The target is the amidotransferase subunit of a glutamine-hydrolyzing GMP synthase from Pseudomonadota.

Target sequence: MKLTVYDCLSPDKLTAKYGPTGNHVIRWIAPHLPEADLESLHIAGDLPPKAPGETDGIIISGSEKGVYDDTPWMQPLRENILAHRAHGTPIFGICFGHQIMADVLGGKAEKVDQGFITGARRFDMAGAETPAYVAHQDQVTKAPPGATVTASAPYCPVAALAYDDFPALSVQFHPEYDAGFTEDLIDLFGSTLMTAEQIAEAKASITGDVPRDLYAAEVAAFFRGHLS

The starting minibinder, 86 residues long: GDDDDDDDSEVRDKLNEKYNYFYNKLGEEVFEYDDLEEETSEDYTEEEKEKAYKEVYNEAYKTLSEEFKEYKEKVLKEEEEEKEEN

Computed backbone of the complex, before any changes:
């Protein structure tokens, strides 16, 4: 199977250290999906996305942009999501990917009055409280028709979605992050986006119990189940 | 696909490879500076180190971003000229 990661993140200080976020996503999932031919495509470089049939599945990365931003690549991405939905291409969305999928497919994503939220947060996932790393200002505020909320927290009621009418999943959290990356994100961006108290709380939340490999295995099973 | 789909795919792949080169080169500039900072960390305040980081990153990003923009314009112009000749 061929999977394409849509890298929607422009270069920043963090990606200068860790490489493109599309490659970070690939490193996270590759051990759990060894049969996949994995590639990354720079959507944020204004490159045309894959047409239906050009790839077997899509992962949409995070972005520093919101769904409301006027970028040359935003409208092509919206149209591409609709075309792949019509084709039945499996899609997994991460953070911005979660938001753009919901916004295109009849829901709503927008900035919320909670500032920049990062570190680890705990989500109710099928009745279990499970930790995940986060980095976002925007949220899905209205779930699309025909989607089920599969994870939630008091601060983020729509933390994950499963779509009924085509194979699609999305999460607001960053399953590809680890503790070191999240600490570096706080160190590089915290002083401009957060108070000292918020920084201290975000760092204290990183306790090392986030099940990163479990998330990768679940996403791998999603693609394997729809493409095998 | 048809010839137009194949041409668009080749242009996309070429630009995507160059954008990855841009990222890798930016990372090299930042990592090289980070190694130097570790060797001299006792000589500078945290504020001084942050300012130096921002200057190195911003200069590298600006230079490499212009190189990618020029490459993209060249590739798109060459593609347009080939279509007009055929």
């Amino acid at each position: 199977m061929k999977l394409t990661v849509y890298d929607c993140l422009s270069p920043d200080k963090l990606t200068a250290k860790y490489g493109p976020t599309g490659n970070h996503v690939i490193r996270w999932i590759a051990p759990h999906l060894p049969e996949a031919d994995l590639e990354s495509l720079h959507i944020a470089g204004d490159l045309p996305p894959k047409a239906p049939g050009e790839t077997d599945g899509i992962i949409i990365s995070g972005s520093e942009k919101g769904v409301y931003d006027d970028t040359p690549w935003m409208q092509p991405l919206r149209e591409n999501i609709l075309a792949h939905r019509a084709h039945g291409t499996p899609i997994f969305g991460i953070c911005f990917g979660h938001q753009i999928m919901a916004d295109v497919l009849g829901g709503k994503a927008e900035k919320v009055d909670q500032g920049f939220i990062t570190g680890a947060r705990r989500f109710d996932m099928a009745g279990a409280e499970t930790p995940a790393y986060v980095a976002h200002q925007d949220q899905v505020t209205k779930a699309p028709p025909g989607a089920t909320v599969t994870a939630s927290a008091p601060y983020c009621p729509v933390a994950a979605l499963a779509y009924d009418d085509f194979p699609a999943l999305s999460v607001q959290f960053h399953p590809e992050y680890d503790a070191g990356f999240t600490e570096d994100l706080i160190d590089l961006f915290g002083s401009t986006l957060m108070t000292a108290e918020q920084i201290a709380e975000a760092k204290a939340s990183i306790t090392g119990d986030v099940p990163r490999d479990l998330y990768a295995a679940e996403v791998a099973a999603f693609f394997r189940g729809h493409l095998s | 696909g048809d010839d137009d789909d194949d041409d668009d795919s080749e242009v996309r792949d070429k630009l995507n490879e160059k954008y990855n080169y841009f990222y890798n080169k930016l990372g090299e500039e930042v990592f090289e500076y980070d190694d130097l900072e570790e060797e001299t960390s006792e000589d500078y305040t945290e504020e001084e180190k942050e300012k130096a980081y921002k200057e190195v990153y911003n200069e590298a990003y600006k230079t490499l971003s212009e190189e990618f923009k020029e490459y993209k314009e060249k590739v798109l112009k060459e593609e347009e000229e080939e279509k007009e000749e055929n």

The site centres on two stretches of the target: a loop and helix from Leu9 to Pro20, and a strand and loop from Ser40 to Glu54. The binder meets them with two helices. Every structure here is computed, and every effect comes from comparing modelled interfaces, with nothing measured. Each mutant is built from and judged against the incumbent, the best design so far.

Suppose Ser9Asn, Arg12Lys, Asn20Ser and Leu26Met are introduced into the binder. What happens to its binding?

Result: It is predicted to weaken greatly, and the mutant cannot be placed reliably. The binder's Arg12 lies against target Leu41, Pro48 and Lys50, hydrogen-bonds to the Pro49 backbone and forms a salt bridge with Glu54. Lysine keeps the charge but lacks the flat, branched tip, a plausible cause among four edits.

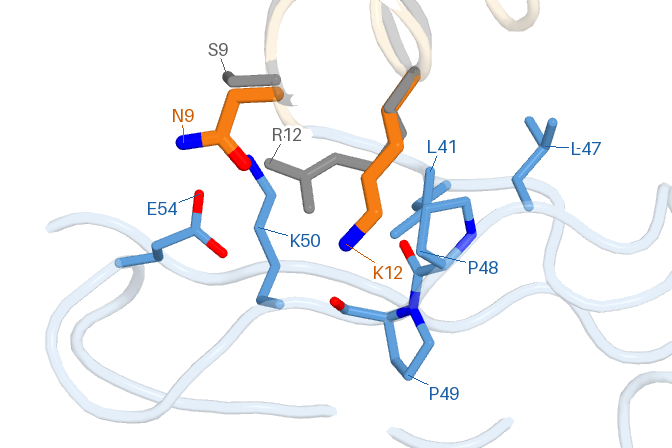
Arg12Lys and Ser9Asn overlaid on the earlier pose near target Pro49 and Glu54, with old side chains gray, new ones orange and target residues blue. Here and below, any dashes link polar atoms that lie close in one sampled model; the discussion ignores those that don't recur across predictions.

Are Asn16His, Phe22Val and Leu26Met likely to strengthen binding?

Result: No, the prediction is far weaker, with no dependable pose. The binder's Asn16 hydrogen-bonds to the backbone of target Ser40 and His42, a fit that a ring may not reproduce. Valine also offers target Pro11 less surface than Phe22 does.

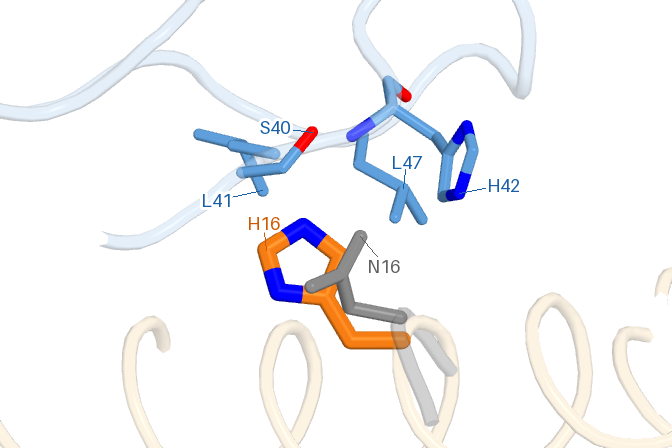
Asn16His overlaid on the earlier pose, by target Ser40 and His42.

Compared with the incumbent, does the version with Phe22Trp, Tyr23Thr, Leu26Phe and Lys72Tyr have improved binding?

Result: No, predicted binding declines sharply, and its placement is uncertain. The binder's Tyr23 touches target Pro11, Thr15, Pro20 and His42 and hydrogen-bonds to the Leu9 backbone. Threonine is probably too short for this, though the other edits may contribute.

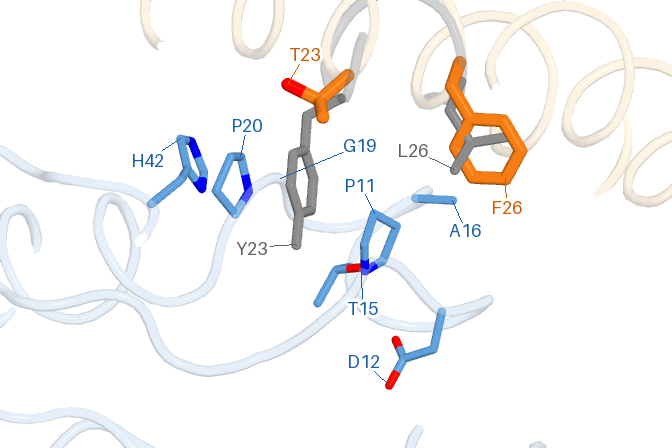
Tyr23Thr and Leu26Phe overlaid on the earlier pose, by target Pro11, Thr15 and Pro20.

Do Arg12His, Tyr19Thr, Val30Ile and Tyr61Met improve or worsen binding?

Result: They worsen predicted binding greatly, leaving no trustworthy pose. Histidine, short and mostly neutral, is unlikely to replace Arg12's salt bridge. Threonine also removes the ring that Tyr19 rests against target His42 and Gly45.

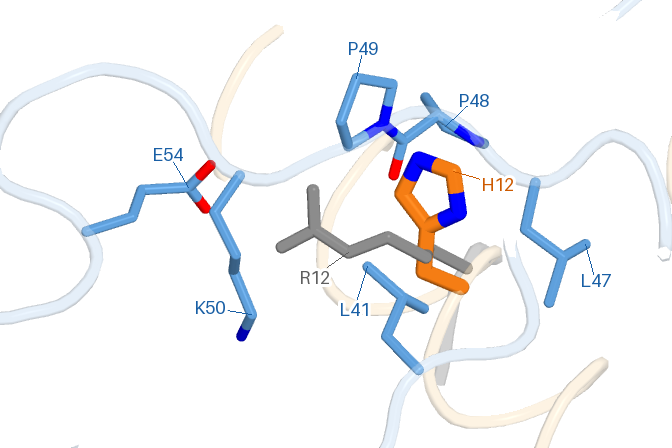
Arg12His overlaid on the earlier pose, by target Pro48 and Glu54.

Does the mutant with Arg12Tyr, Asn16Gln, Tyr19Phe and Tyr23Phe bind more tightly than the incumbent?

Result: No, binding is expected to be far weaker, and no convincing complex emerges. The binder loses Arg12's charge, the Asn16 amide moves one carbon outward, and Tyr23 loses its hydroxyl. Any of these could disturb bonds to the target backbone.

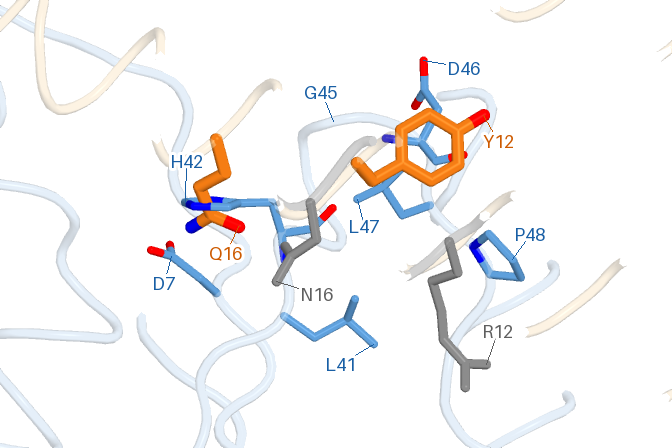
Arg12Tyr and Asn16Gln overlaid on the earlier pose, by target Leu41, His42 and Leu47.

Does the mutant with Lys54Asp and Tyr57Phe represent an improvement?

Result: Yes, a predicted improvement, and it becomes the incumbent. The binder's Lys54 has no lasting target contact, whereas Asp54 takes over from Glu50 in a salt bridge with target Lys13. Phe57 still lies against target Asp12 and Lys13, without tyrosine's backbone hydrogen bonds. Replacing a like charge near Lys13 with an opposite one may explain the gain.

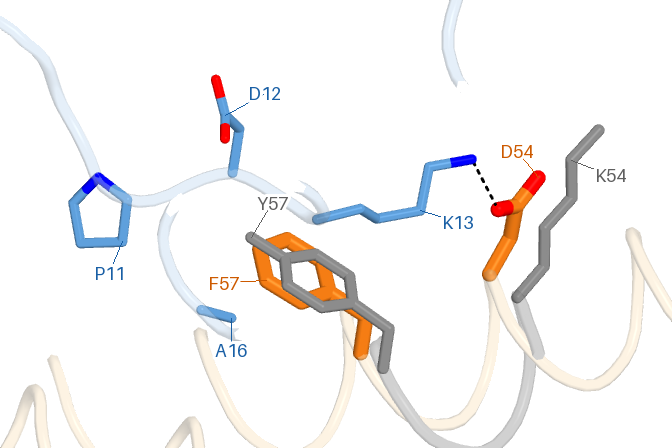
Tyr57Phe and Lys54Asp by target Asp12 and Lys13.

Suppose Glu50Arg and Phe57Leu are introduced. What happens to binding?

Result: It is predicted to weaken. The binder's Arg50 gains a hydrogen bond to the backbone of target Asp187, but Leu57 keeps only the Lys13 contact and loses Asp12. The missing ring, or extra positive charge near Lys13, may outweigh the new bond.

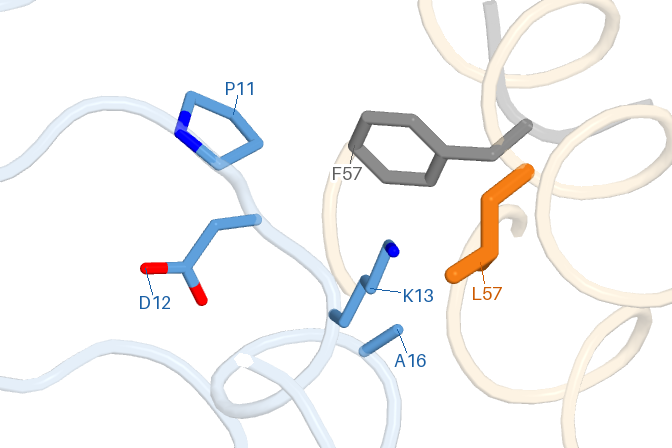
Phe57Leu by target Asp12 and Lys13.

Are Leu15Trp and Asn20Glu likely to strengthen binding?

Result: No, the model has it much weaker. The binder's Trp15 extends from target Leu47 to Asp46 and Pro48, and Glu20 hydrogen-bonds to target Asn23 as well as His42. However, the binder's Lys72 loses its bond to the Asp46 backbone. The added contacts do not explain the drop, though tryptophan may crowd this loop.

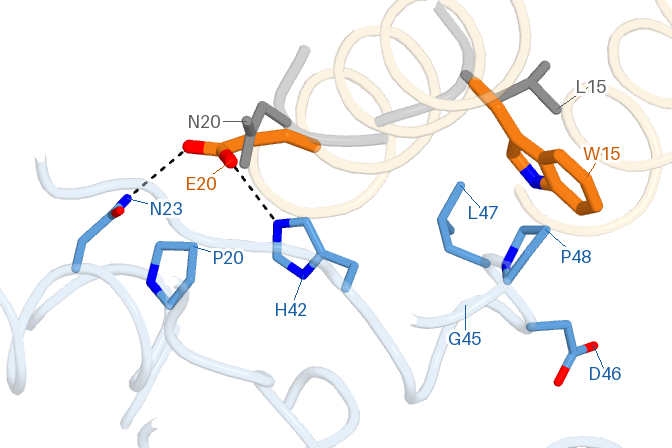
Leu15Trp and Asn20Glu by target Asn23, His42 and Leu47.

Compared with the incumbent, does the version with Leu15Gln, Asn16Asp, Leu26Val and Gly27Glu have improved binding?

Result: No, predicted binding falls steeply, without a reliable pose. Glutamine puts a polar group against the target's hydrophobic Leu47. Aspartate matches Asn16 in shape but cannot donate a side-chain hydrogen bond to the target backbone. Both are plausible culprits.

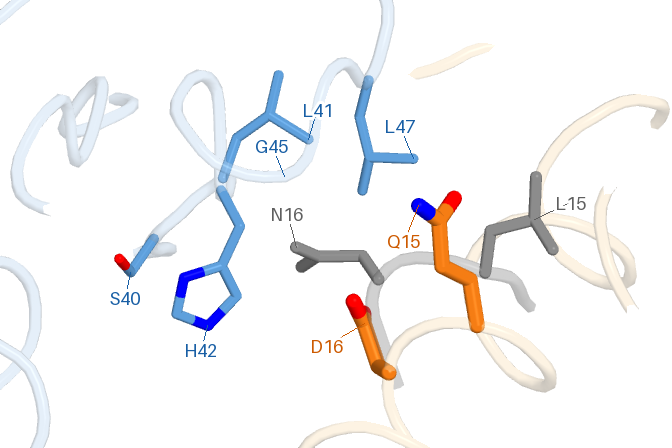
Asn16Asp and Leu15Gln overlaid on the earlier pose, by target Ser40, His42 and Leu47.

Do Arg12Tyr, Tyr19Phe, Asp54Leu and Phe57His improve or worsen binding?

Result: They make predicted binding much worse, and the pose is unresolved. The edits remove the binder charges that pair with target Glu54 and Lys13, probably loosening both ends of the interface.

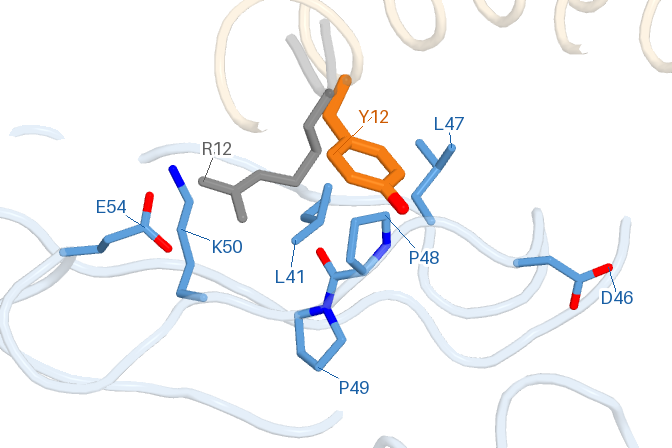
Arg12Tyr overlaid on the earlier pose, by target Pro48, Lys50 and Glu54.

Does the mutant with Phe68Tyr, Lys72Arg and Asn86Gln bind more tightly than the incumbent?

Result: Yes, it is predicted to, and all three edits carry forward. The binder's Phe68 only grazes target Gly45, while Tyr68 rests against it and hydrogen-bonds to its backbone. Arg72 keeps lysine's bond to the Asp46 backbone and adds packing, while Gln86 makes no steady contact. A firmer hold on this exposed loop is the likely benefit.

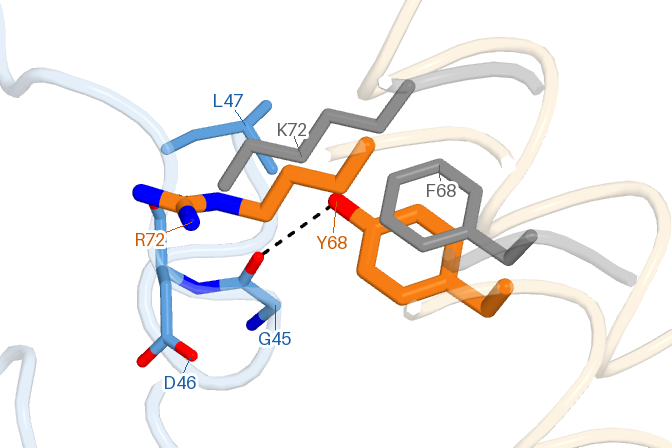
Lys72Arg and Phe68Tyr by target Gly45 and Asp46.

Does the mutant with Gly27Trp, Tyr68Ser and Arg72Lys represent an improvement?

Result: No, a large predicted regression. The binder's Trp27 gains contact with target Ala16, but Ser68 no longer reaches Gly45 and Lys72 only brushes Asp46. Since earlier incumbents carry Lys72, the lost ring at 68 or the bulk at 27 seems the likelier cause.

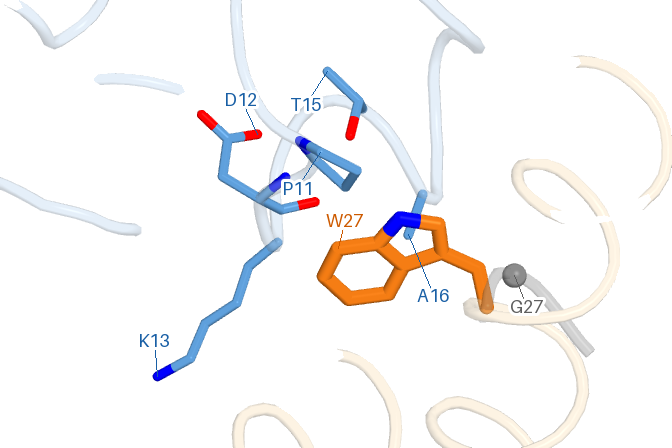
Gly27Trp by target Thr15 and Ala16.

Suppose Tyr23Phe and Leu26Lys are introduced. What happens to binding?

Result: It is expected to weaken severely, with no credible placement. Phe23 lacks the hydroxyl that bonds to the target's Leu9 backbone, and Lys26 brings charge near the nonpolar target Pro11 and Ala16. Either could be responsible.

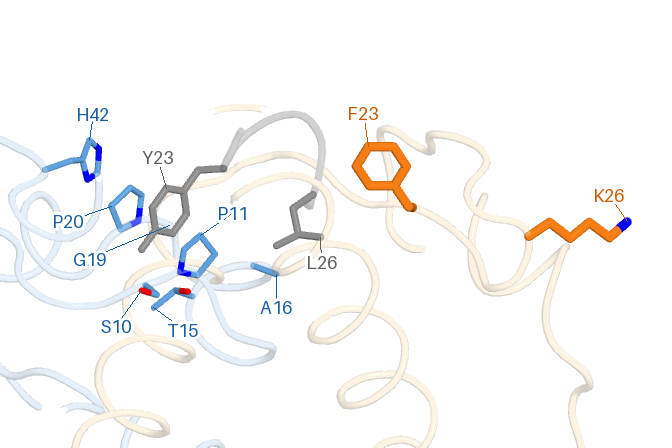
Tyr23Phe and Leu26Lys overlaid on the earlier pose, by target Pro11, Ala16 and Pro20.

Are Phe22Met, Glu29Thr, Asp34Glu and Tyr53Leu likely to strengthen binding?

Result: Yes, predicted binding improves, making this the incumbent. The binder's Glu34, one carbon longer than aspartate, reaches target Lys17 to form a new salt bridge. Met22 and Leu53 preserve contacts with target Pro11 and Lys13 respectively, and Thr29 has no steady partner. The bridge is an appealing explanation, but it is not tested alone.

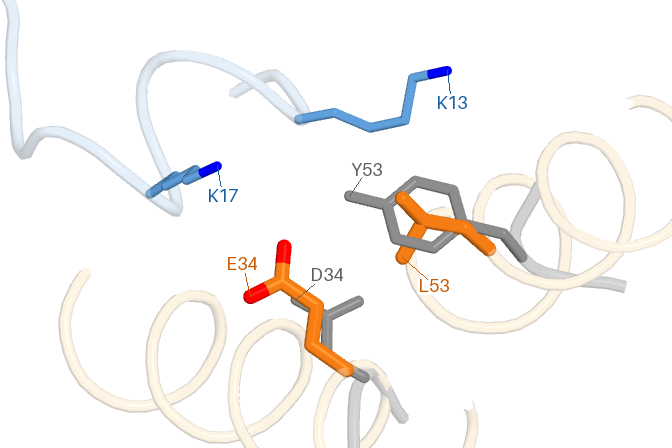
Tyr53Leu and Asp34Glu by target Lys13 and Lys17.

Compared with the incumbent, does the version with Leu15Ile, Tyr19Phe, Tyr61Leu and Arg72Ala have improved binding?

Result: No, predicted binding is on a par, so the incumbent stays. The binder's Ile15, Phe19 and Leu61 keep their predecessors' target contacts, suggesting that nonpolar surface is what counts there. Ala72 gives up target Asp46, and Arg12 loses its backbone bonds, so these interactions appear dispensable in this combination.

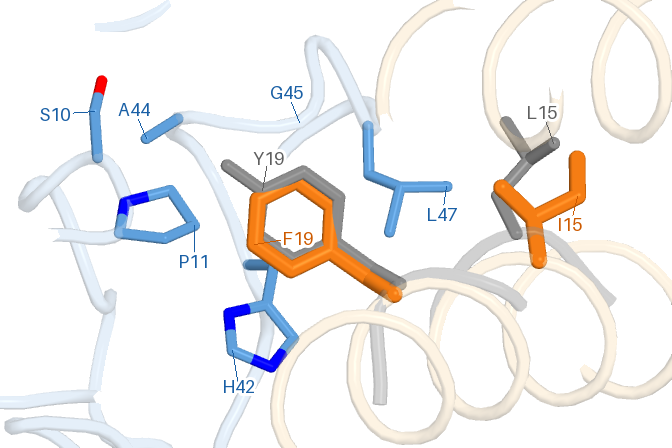
Tyr19Phe and Leu15Ile by target Pro11, His42 and Leu47.

Do Asp5Gly, Arg12Gln, Leu15Ala and Asp54Pro improve or worsen binding?

Result: They worsen it greatly in the model, which settles on no pose. Gly5 removes a like charge near target Glu54, but the binder also loses its charged partners for Glu54 and Lys13 and most of its side chain facing Leu47. Proline may additionally distort the second helix.

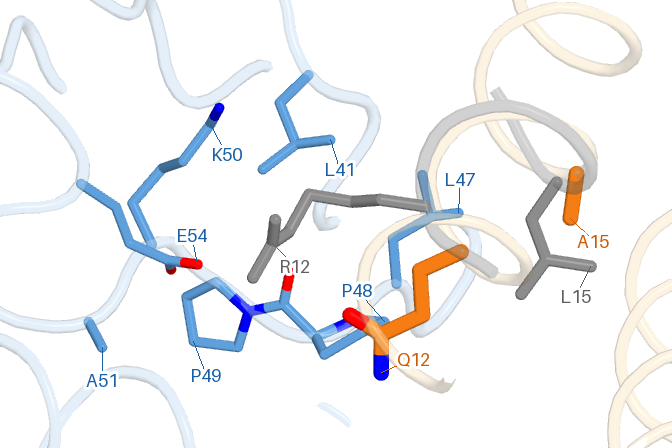
Arg12Gln and Leu15Ala overlaid on the earlier pose, by target Leu47 and Glu54.

Does the mutant with Asp5Leu, Arg12His, Asn20Ser and Leu26Val bind more tightly than the incumbent?

Result: No, predicted binding is far weaker. The binder's His12 still touches target Leu41 and Pro48 but loses the Glu54 salt bridge and the Pro49 bond. Ser20 keeps the bond to target His42, Val26 loses Pro11, and Glu34 parts from Lys17. The lost salt bridges may matter most.

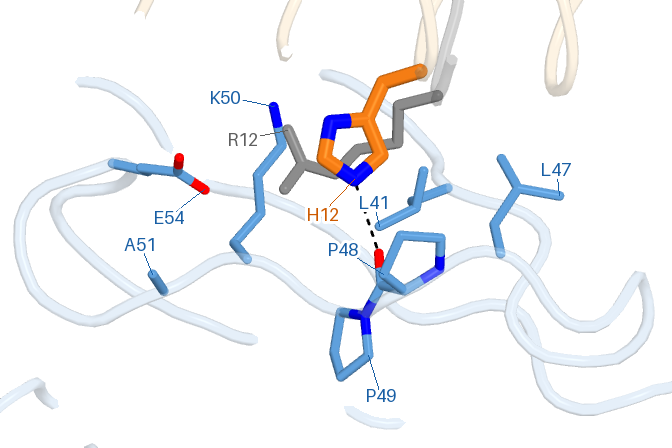
Arg12His by target Leu41, Pro48 and Glu54.

The best design overall is the mutant that adds Phe22Met, Glu29Thr, Asp34Glu and Tyr53Leu to Lys54Asp, Tyr57Phe, Phe68Tyr, Lys72Arg and Asn86Gln. It is predicted to bind far better than the start, with a confidently modelled interface.

Final sequence: GDDDDDDDSEVRDKLNEKYNYMYNKLGETVFEYEDLEEETSEDYTEEEKEKALDEVFNEAYKTLSEEYKEYREKVLKEEEEEKEEQ

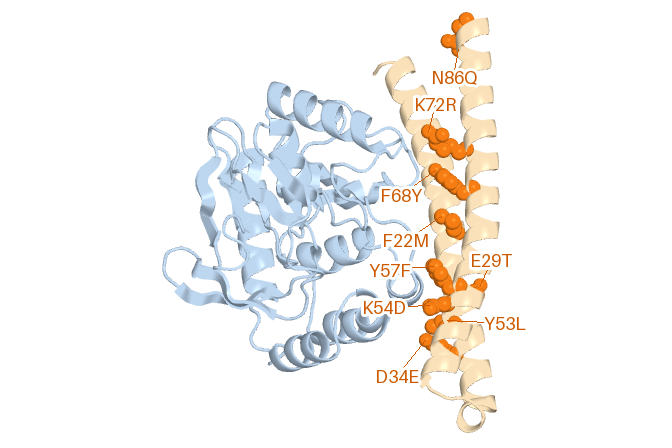
The final complex, with the target pale blue, the binder pale orange and side chains changed from the start as orange spheres.

The predictions favor a first helix with Arg12 pairing with target Glu54, Asn16 bonding to the Ser40 and His42 backbone, and Tyr23 bonding to the Leu9 backbone. Every mutant altering one of these binder residues fares far worse, though always with other edits present. Around them, the models favor leucine or isoleucine at binder position 15 against target Leu47, an aromatic ring at 19, and nonpolar side chains at 22, 26 and 61 around target Pro11.

Further out, they favor the binder's Asp54 and Glu34 opposite target Lys13 and Lys17, Phe57 against Asp12, and Tyr68 reaching Gly45, while position 72 looks more forgiving. They argue against shrinking the rings at binder positions 23, 57 or 68, against putting charge at 16 or 26, and against adding tryptophan at 15 or 27 simply to touch more of the target.